Engineer: The target is a DUF1811 domain-containing protein from Bacillales, or possibly one domain of it, and the binder is a nanobody.

Target sequence: MRYSDMNEIELVKETERLRREAKRKVNEGKFHEVNVLEQKYYFAKSYLMNPEDIEPGTVYHVHGEAGIFKVNFVRGVMAWGYVNNQHPEVAFPIGRLYRPDWSDKGDCNE

Starting nanobody: DVQLVESGGGLVQPGGSLRLSCAASGRIFSSNAMGWFRQAPGKEREFVVAINREGNTKDAVSLEGRFTISRDNAKNTVYLQINSLRPEDTAVYYCASVSELLWDDKPDPSVVLYWGQGTLVTVSS

Co-folded model of the target and the binder:
Amino acid sequence: MRYSDMNEIELVKETERLRREAKRKVNEGKFHEVNVLEQKYYFAKSYLMNPEDIEPGTVYHVHGEAGIFKVNFVRGVMAWGYVNNQHPEVAFPIGRLYRPDWSDKGDCNE
Amino acid sequence: DVQLVESGGGLVQPGGSLRLSCAASGRIFSSNAMGWFRQAPGKEREFVVAINREGNTKDAVSLEGRFTISRDNAKNTVYLQINSLRPEDTAVYYCASVSELLWDDKPDPSVVLYWGQGTLVTVSS
Repeated sequence: MRYSDMNEIELVKETERLRREAKRKVNEGKFHEVNVLEQKYYFAKSYLMNPEDIEPGTVYHVHGEAGIFKVNFVRGVMAWGYVNNQHPEVAFPIGRLYRPDWSDKGDCNE
Repeated sequence: DVQLVESGGGLVQPGGSLRLSCAASGRIFSSNAMGWFRQAPGKEREFVVAINREGNTKDAVSLEGRFTISRDNAKNTVYLQINSLRPEDTAVYYCASVSELLWDDKPDPSVVLYWGQGTLVTVSS
């Protein structure tokens, strides 16, 4: 079943399943497979979010990326934009985007 | 190269406070939740606190809120503030990285991806 076809209860159960599988893969030392499960987890979480909470023109941090991501637009659960203002335009599931409540430097702006 | 480096351990008196630091590589810090475990002499390593990338925290209930974690994303560093120190808090404290999927499900040592070297905290009269 595709995540876009799941309701909230089904999506929550899927995130729980992914967490159990990730624990198993960590215990087996299969860290590459944990990364794949994390990608699926953030994609499932994206369907639990309101895309309108992502603001075009705003800068976000992205789980798994070292740079900053400036959103051009959101289509479905995918945010499109540029990492560090550099081409090419890329997309991330909105569930991988975050802004710390306070800032990266001791709750201060950079 | 994955590196977690703790600092700030030492000898303190009961009732005192101490702040531990853990510096992490940027890849670890950008990808993982972070946490602290400790190991007292002759005991198994146990969970203390964790913080995810969004700033949500989880602590061990048995520690009665005396342990507070925080993170500074600009410095790729997490901190552990330990208050009202007791002799039973004597342990080696380990910084740990944990998958964002596993950080808040009663983490135990088996879910840790990477460990620091540890820093010793001794609480004695």

What does the site look like?

Analyst: It spans a helical face, including target Arg19, Lys23, Leu37, Glu38 and Tyr41, and loops carrying target His63 and Tyr98. Numbering is sequential along each chain, with no antibody scheme. All structures and outcomes come from a model that predicts and scores the interface, with nothing measured in a lab.

Engineer: What happens with Arg53 to Gly, in the binder's CDR2?

Analyst: The mutant scores about level with the start, so Arg53 stays. Arginine lies against target Tyr98 and hydrogen bonds to it, whereas glycine only grazes that ring and target His63. This suggests the arginine's contacts bring little net benefit.

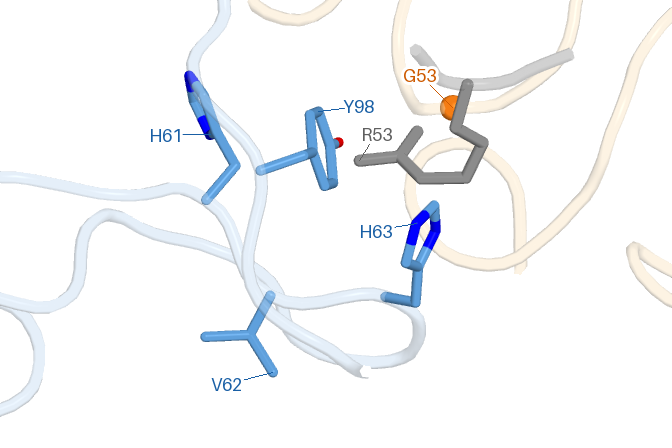
Arg53 to Gly, with the old side chain gray, the new residue orange and target residues, including His63 and Tyr98, blue. Here and below, any dashes link polar atoms that lie close in one sampled model; only those that persist from model to model count as bonds in the text.

Engineer: And Leu101 to Lys with Tyr114 to Arg, both in CDR3?

Analyst: That pair is predicted to bind more weakly and is dropped. Binder Leu101 nestles among target Leu18, Arg19, Ala22, Leu37, Glu38 and Tyr41, while Tyr114 rests on target Phe31. The mutant cannot be placed reliably. Burying charge at these hydrophobic contacts is probably costly, though the swaps cannot be judged separately.

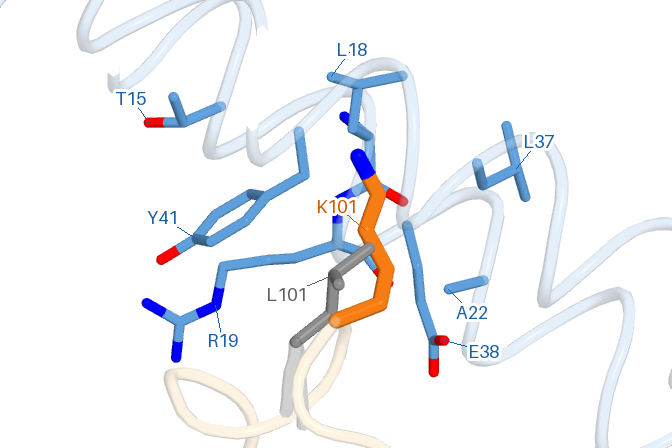
Leu101 to Lys, overlaid on the earlier pose among target Leu18, Ala22, Leu37 and Tyr41.

Engineer: What about Leu101 to Asp alone?

Analyst: It scores below the start. Leucine's snug fit and its backbone hydrogen bond to target Arg19 give way to an uncertain pose. Aspartate is shorter and charged, so it probably fills the pocket poorly and may be repelled by target Glu38.

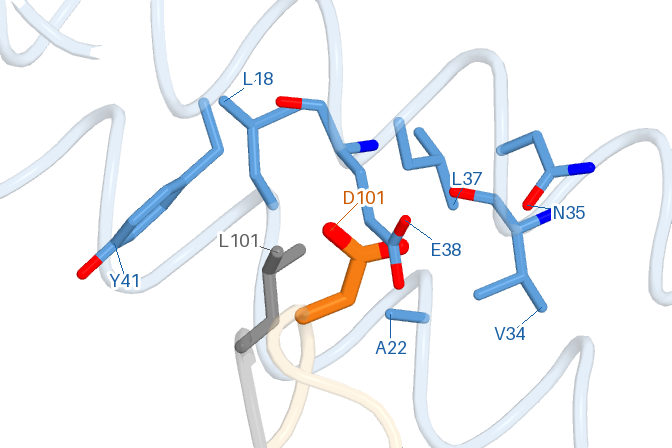
Leu101 to Asp, overlaid on the earlier pose beside target Leu37, Glu38 and Tyr41.

Engineer: How does Ser31 to Thr fare in CDR1?

Analyst: Predicted binding is essentially unchanged, and serine stays. Its backbone hydrogen bond to target His63 is replaced by threonine packing against target Gly64, apparently an even trade.

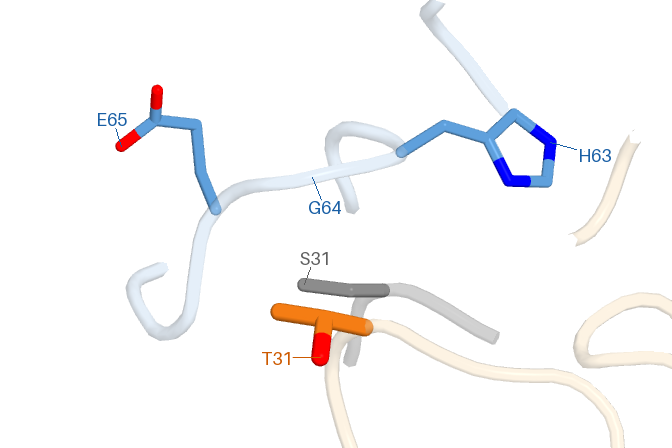
Ser31 to Thr beside target His63, Gly64 and Glu65.

Engineer: Suppose Ser30 to Thr in CDR1 accompanies Leu101 to Arg.

Analyst: The mutant is inferior by the score, so the start still stands. Binder Ser30 only skims the target loop from His63 to Glu65, and neither new residue has a dependable placement. Losing the buried leucine is the likelier cause, given the aspartate result, but it is not isolated here.

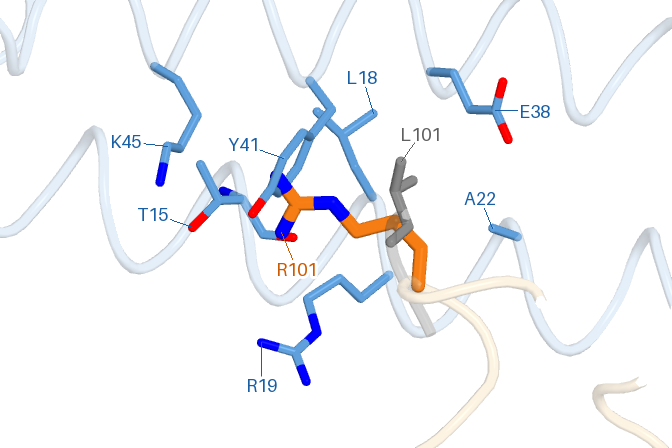
Leu101 to Arg, overlaid on the earlier pose near target Arg19, Glu38 and Tyr41.

Engineer: What does Arg53 to Trp do?

Analyst: It is predicted to bind more tightly and becomes the best design so far. Tryptophan gives up the hydrogen bond to target Tyr98 but packs against both that residue and target His63. The pose shifts, bringing binder Phe29 onto target Asn35 and letting the backbone of binder Glu100 bond to target Glu38. A broad ring plausibly covers this aromatic patch in a way neither arginine nor glycine can.

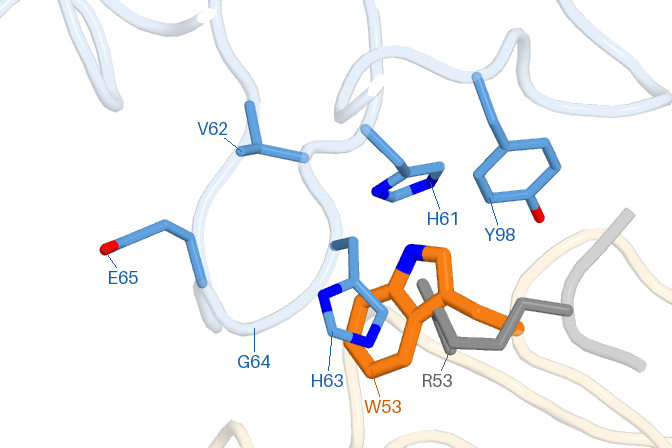
Arg53 to Trp near target His63, Gly64, Glu65 and Tyr98.

Engineer: With Trp53 carried forward, what about Leu101 to Gln?

Analyst: This mutant scores far below the best design so far. Leucine's pocket contacts are replaced by no trustworthy pose. Glutamine is neutral, so charge alone cannot explain the results at this position; the pocket seems to need a hydrophobic occupant.

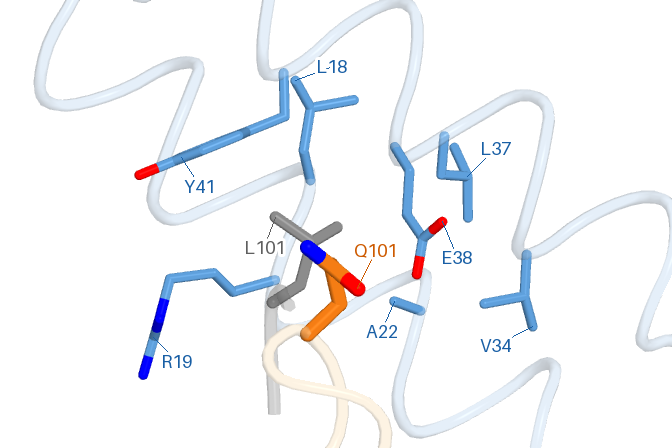
Leu101 to Gln, overlaid on the earlier pose among target Leu18, Ala22, Leu37 and Tyr41.

Engineer: And Asp105 to Glu, further along CDR3?

Analyst: It is predicted to bind worse and is set aside. Aspartate only brushes target Arg19 and Lys23, while the longer glutamate forms a salt bridge with that lysine. However, the binder shifts, losing its Phe29 contact with target Asn35 and its Glu100 backbone bond to target Glu38. Those losses may outweigh the new bridge.

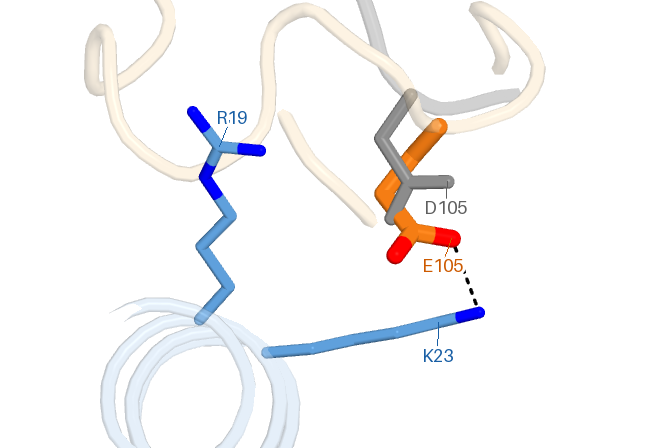
Asp105 to Glu with target Arg19 and Lys23.

Engineer: How about Leu113 to Gln, near the end of CDR3?

Analyst: This one is superior by the score, so Gln113 joins Trp53. Both side chains lie against target Val26 and Phe31. Elsewhere, binder Glu54 gains packing and a hydrogen bond with target His63, while the Glu100 backbone bond and Leu101's packing on target Arg19 disappear. An amide may suit a partly exposed edge, but the local contacts do not explain the gain.

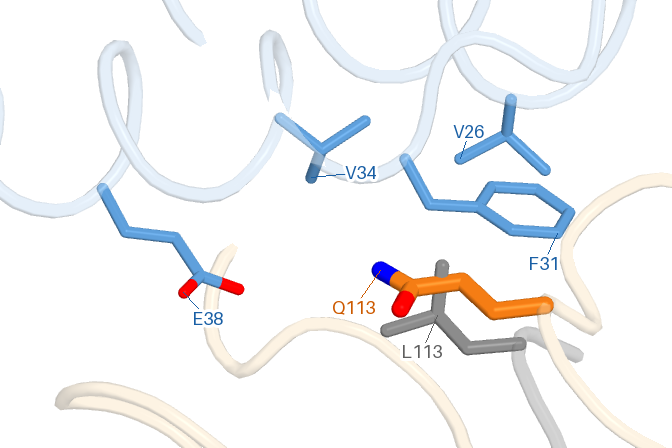
Leu113 to Gln near target Val26, Phe31 and Val34.

Engineer: What follows from Ser31 to Tyr in CDR1 plus Ser110 to Asn in CDR3?

Analyst: Predicted binding is much weaker, and both serines stay. Binder Ser31 now sits just at the edge of target Glu38 and Tyr42, and tyrosine presses against that glutamate. Binder position 110 hardly reaches target Val26 and Asn27 with either residue. The bulky ring may crowd the interface, though neither swap is isolated.

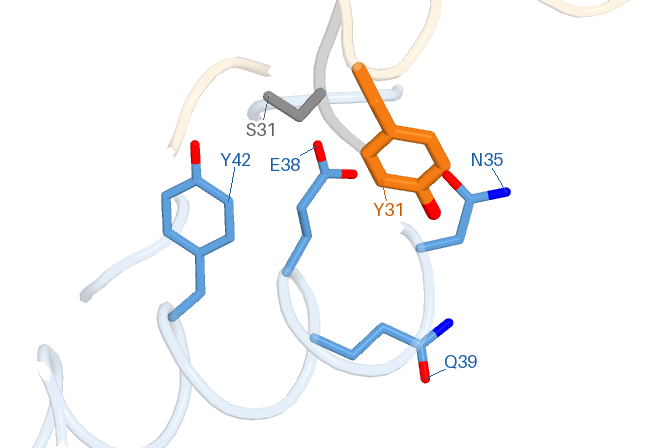
Ser31 to Tyr near target Asn35, Glu38 and Tyr42.

Engineer: And Ser110 to Tyr with its CDR3 neighbor, Val111 to Trp?

Analyst: Together they score far lower and are discarded. Tyrosine remains peripheral, but tryptophan turns valine's faint contact with target Lys23 and Val26 into packing and hydrogen bonds to target Asn27. The pose moves, and binder Glu54 leaves target His63 for a salt bridge with target Lys45. The large rings may gain their contacts at the expense of the overall fit.

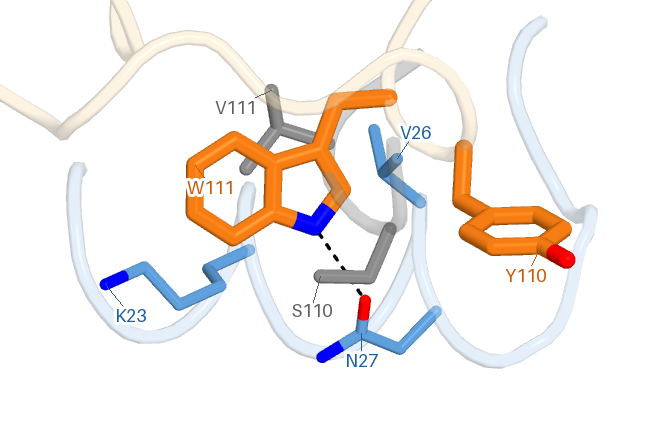
Val111 to Trp and Ser110 to Tyr with target Lys23, Val26 and Asn27.

Engineer: Staying in CDR3, what about Leu102 to Gln and Asp105 to Tyr?

Analyst: The mutant is predicted to bind far worse. In the best design so far, Leu102 covers target Ala22 and Lys23, and Asp105 forms a salt bridge with target Arg19. No reliable pose emerges after the swaps. Removing a hydrophobic contact and a charge pair together probably unsettles the loop, with each one's share unknown.

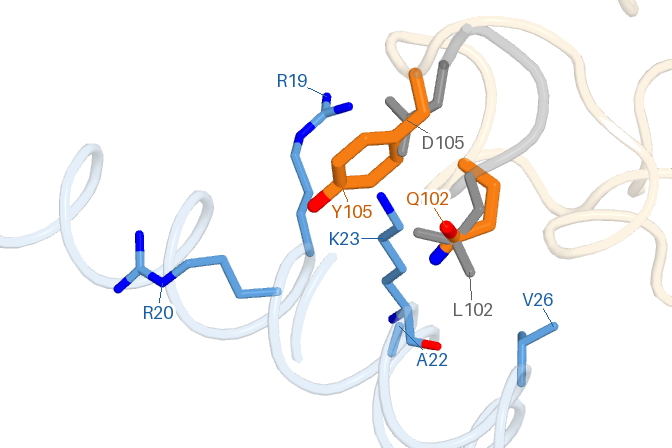
Leu102 to Gln and Asp105 to Tyr near target Arg19, Ala22 and Lys23.

Engineer: How does Ile28 to Thr in CDR1 compare?

Analyst: It scores much the same, and isoleucine is retained. Neither residue keeps a steady contact with the target, which may be why a smaller, more polar side chain makes little difference.

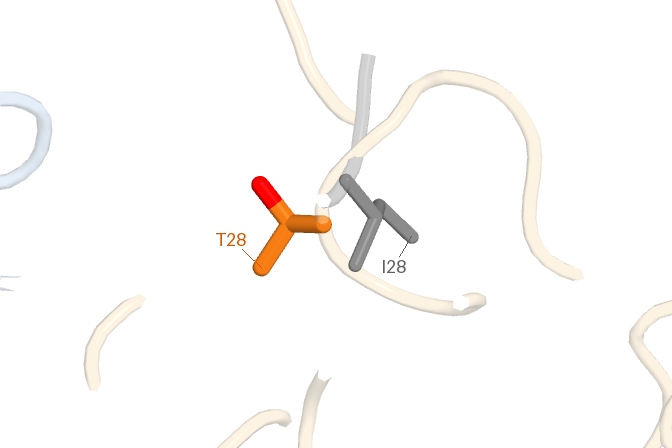
Ile28 to Thr, with no target residue close enough to draw.

Engineer: And next door, Phe29 to Ile?

Analyst: That swap is far inferior by the score. Phenylalanine rests on target Asn35, whereas isoleucine finds no lasting partner. The binder repositions, gaining a salt bridge from Glu100 to target Lys45 but losing CDR2 contacts with target His63 and Gly64. The ring may support the shape of CDR1 as well as touching the target.

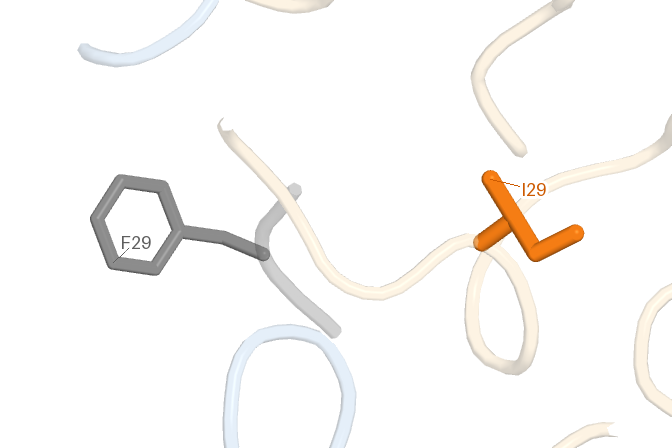
Phe29 to Ile, with the old binder overlaid on the new pose and no target residue close enough to draw.

Engineer: What if CDR2 takes both Trp53 to Arg and Glu54 to Arg?

Analyst: The mutant is predicted to bind more weakly and is not kept. The original pair covers target His63, Gly64, Glu65 and Tyr98, with hydrogen bonds to the histidine and tyrosine. The arginines pack only against the tyrosine, and in the shifted pose binder Leu101 slips off target Ala22 and Leu37. Adjacent flexible, positive side chains seem a poorer match for this patch.

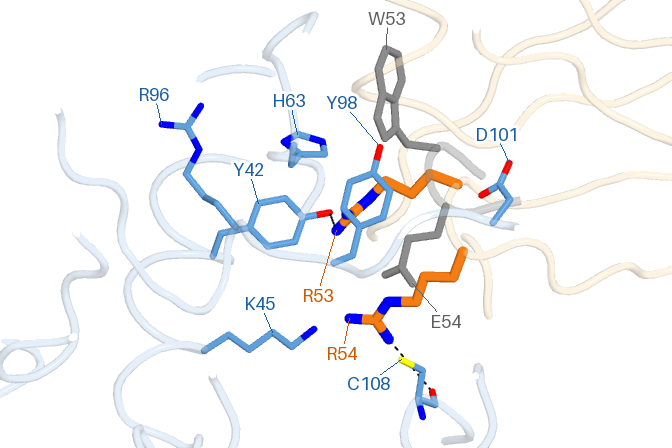
Trp53 to Arg and Glu54 to Arg near target Lys45, His63, Arg96 and Tyr98.

Engineer: What is the effect of Val112 to Ala in CDR3?

Analyst: It falls far below the best design so far in score. Valine merely grazes target Val26 and alanine has no steady contact, so direct packing hardly explains the drop. The pose changes and CDR2 loses contacts with target His63 and Gly64, hinting that valine braces the binder's own loop.

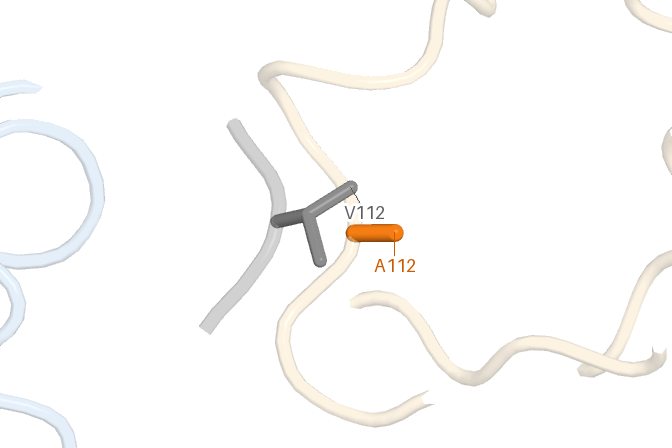
Val112 to Ala, with no target residue within drawing range.

Engineer: And Glu54 to Ser by itself?

Analyst: Predicted binding is worse, so glutamate stays. Serine still meets target Tyr98 but loses the hydrogen bond and packing with target His63, presumably because it is too short. The salt bridge from binder Asp105 to target Arg19 also goes.

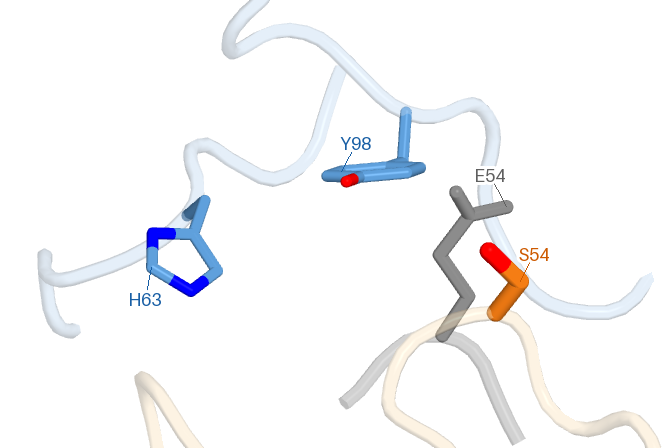
Glu54 to Ser with target His63 and Tyr98.

Engineer: How do Glu100 to Pro and Val111 to Leu fare together in CDR3?

Analyst: This mutant is predicted to bind far more tightly, and both swaps are carried forward. Glutamate only skirts target Glu38, Tyr42 and His63, while proline settles against Glu38 and His63. Leucine packs against target Lys23, which valine scarcely reaches. The pose shifts, drawing binder Arg27 and Ser30 onto the target loop around Gly64, while binder Glu54 releases target His63. Proline may stiffen CDR3 and relieve repulsion between the glutamates, and leucine adds reach, but neither can be credited alone.

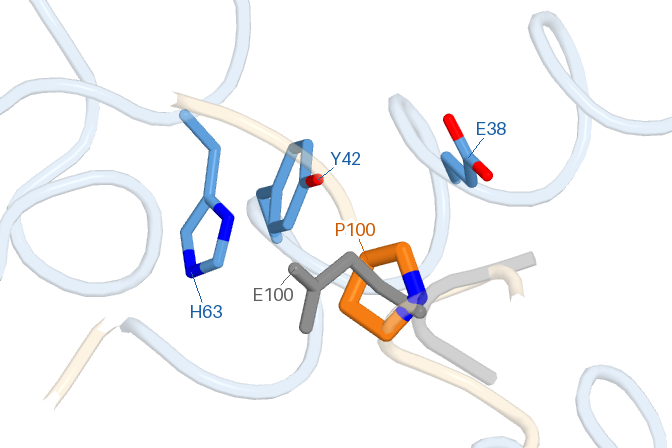
Glu100 to Pro with target Glu38, Tyr42 and His63.

Engineer: What about Ser99 to Gly with Asp104 to Asn, also in CDR3?

Analyst: The pair is far inferior by the score and is dropped. Binder Ser99 hydrogen bonds to target Glu38, and Asp104 forms a salt bridge with target Arg19. Glycine lacks the hydroxyl and asparagine the charge, leaving only glancing contacts. At least one interaction probably matters, although glycine could also loosen the loop.

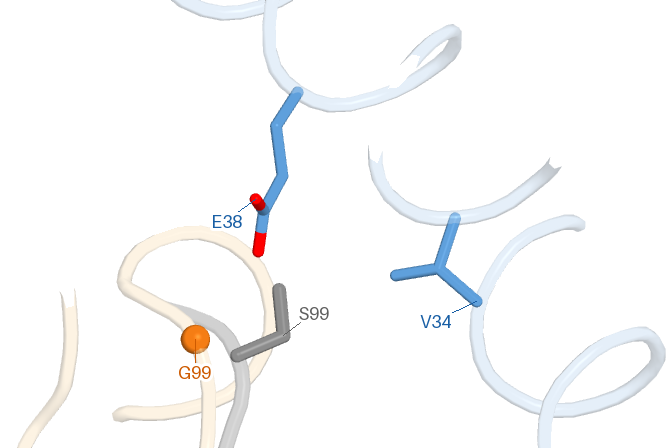
Ser99 to Gly near target Val34 and Glu38.

Engineer: Which design is best overall?

Analyst: The one combining Arg53 to Trp, Glu100 to Pro, Val111 to Leu and Leu113 to Gln. It scores far above the start, and its interface is predicted with confidence.

Final nanobody: DVQLVESGGGLVQPGGSLRLSCAASGRIFSSNAMGWFRQAPGKEREFVVAINWEGNTKDAVSLEGRFTISRDNAKNTVYLQINSLRPEDTAVYYCASVSPLLWDDKPDPSLVQYWGQGTLVTVSS

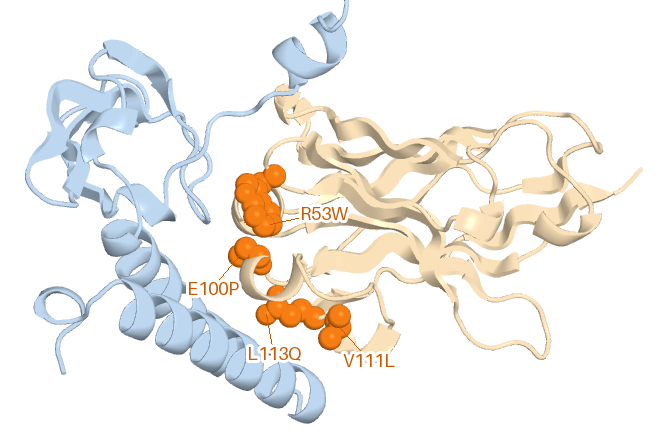
The final complex, with the target pale blue, the binder pale orange and side chains that differ from the start as orange spheres.

Engineer: So what does this target want from a binder?

Analyst: The predictions favor a hydrophobic anchor, binder Leu101, in the pocket lined by target Leu18, Ala22, Leu37 and Tyr41. Around it they favor a hydroxyl at binder position 99 for target Glu38, aspartates at 104 and 105 for target Arg19 and Lys23, and leucine at 102. Binder Pro100 and Leu111 are favored as a pair, and much of the evidence for those surrounding positions also comes from paired swaps.

Against target His63 and Tyr98, the preferred binder residue is a broad aromatic, Trp53, with Glu54 beside it. Binder Gln113 is preferred to leucine next to target Phe31, and the binder's Phe29 and Val112 are worth keeping despite their sparse contacts.

The predictions argue against charged or polar residues at binder position 101, arginines at both 53 and 54, and large rings at both 110 and 111. They also favor judging the whole pose, since a new salt bridge or hydrogen bond can come with losses elsewhere.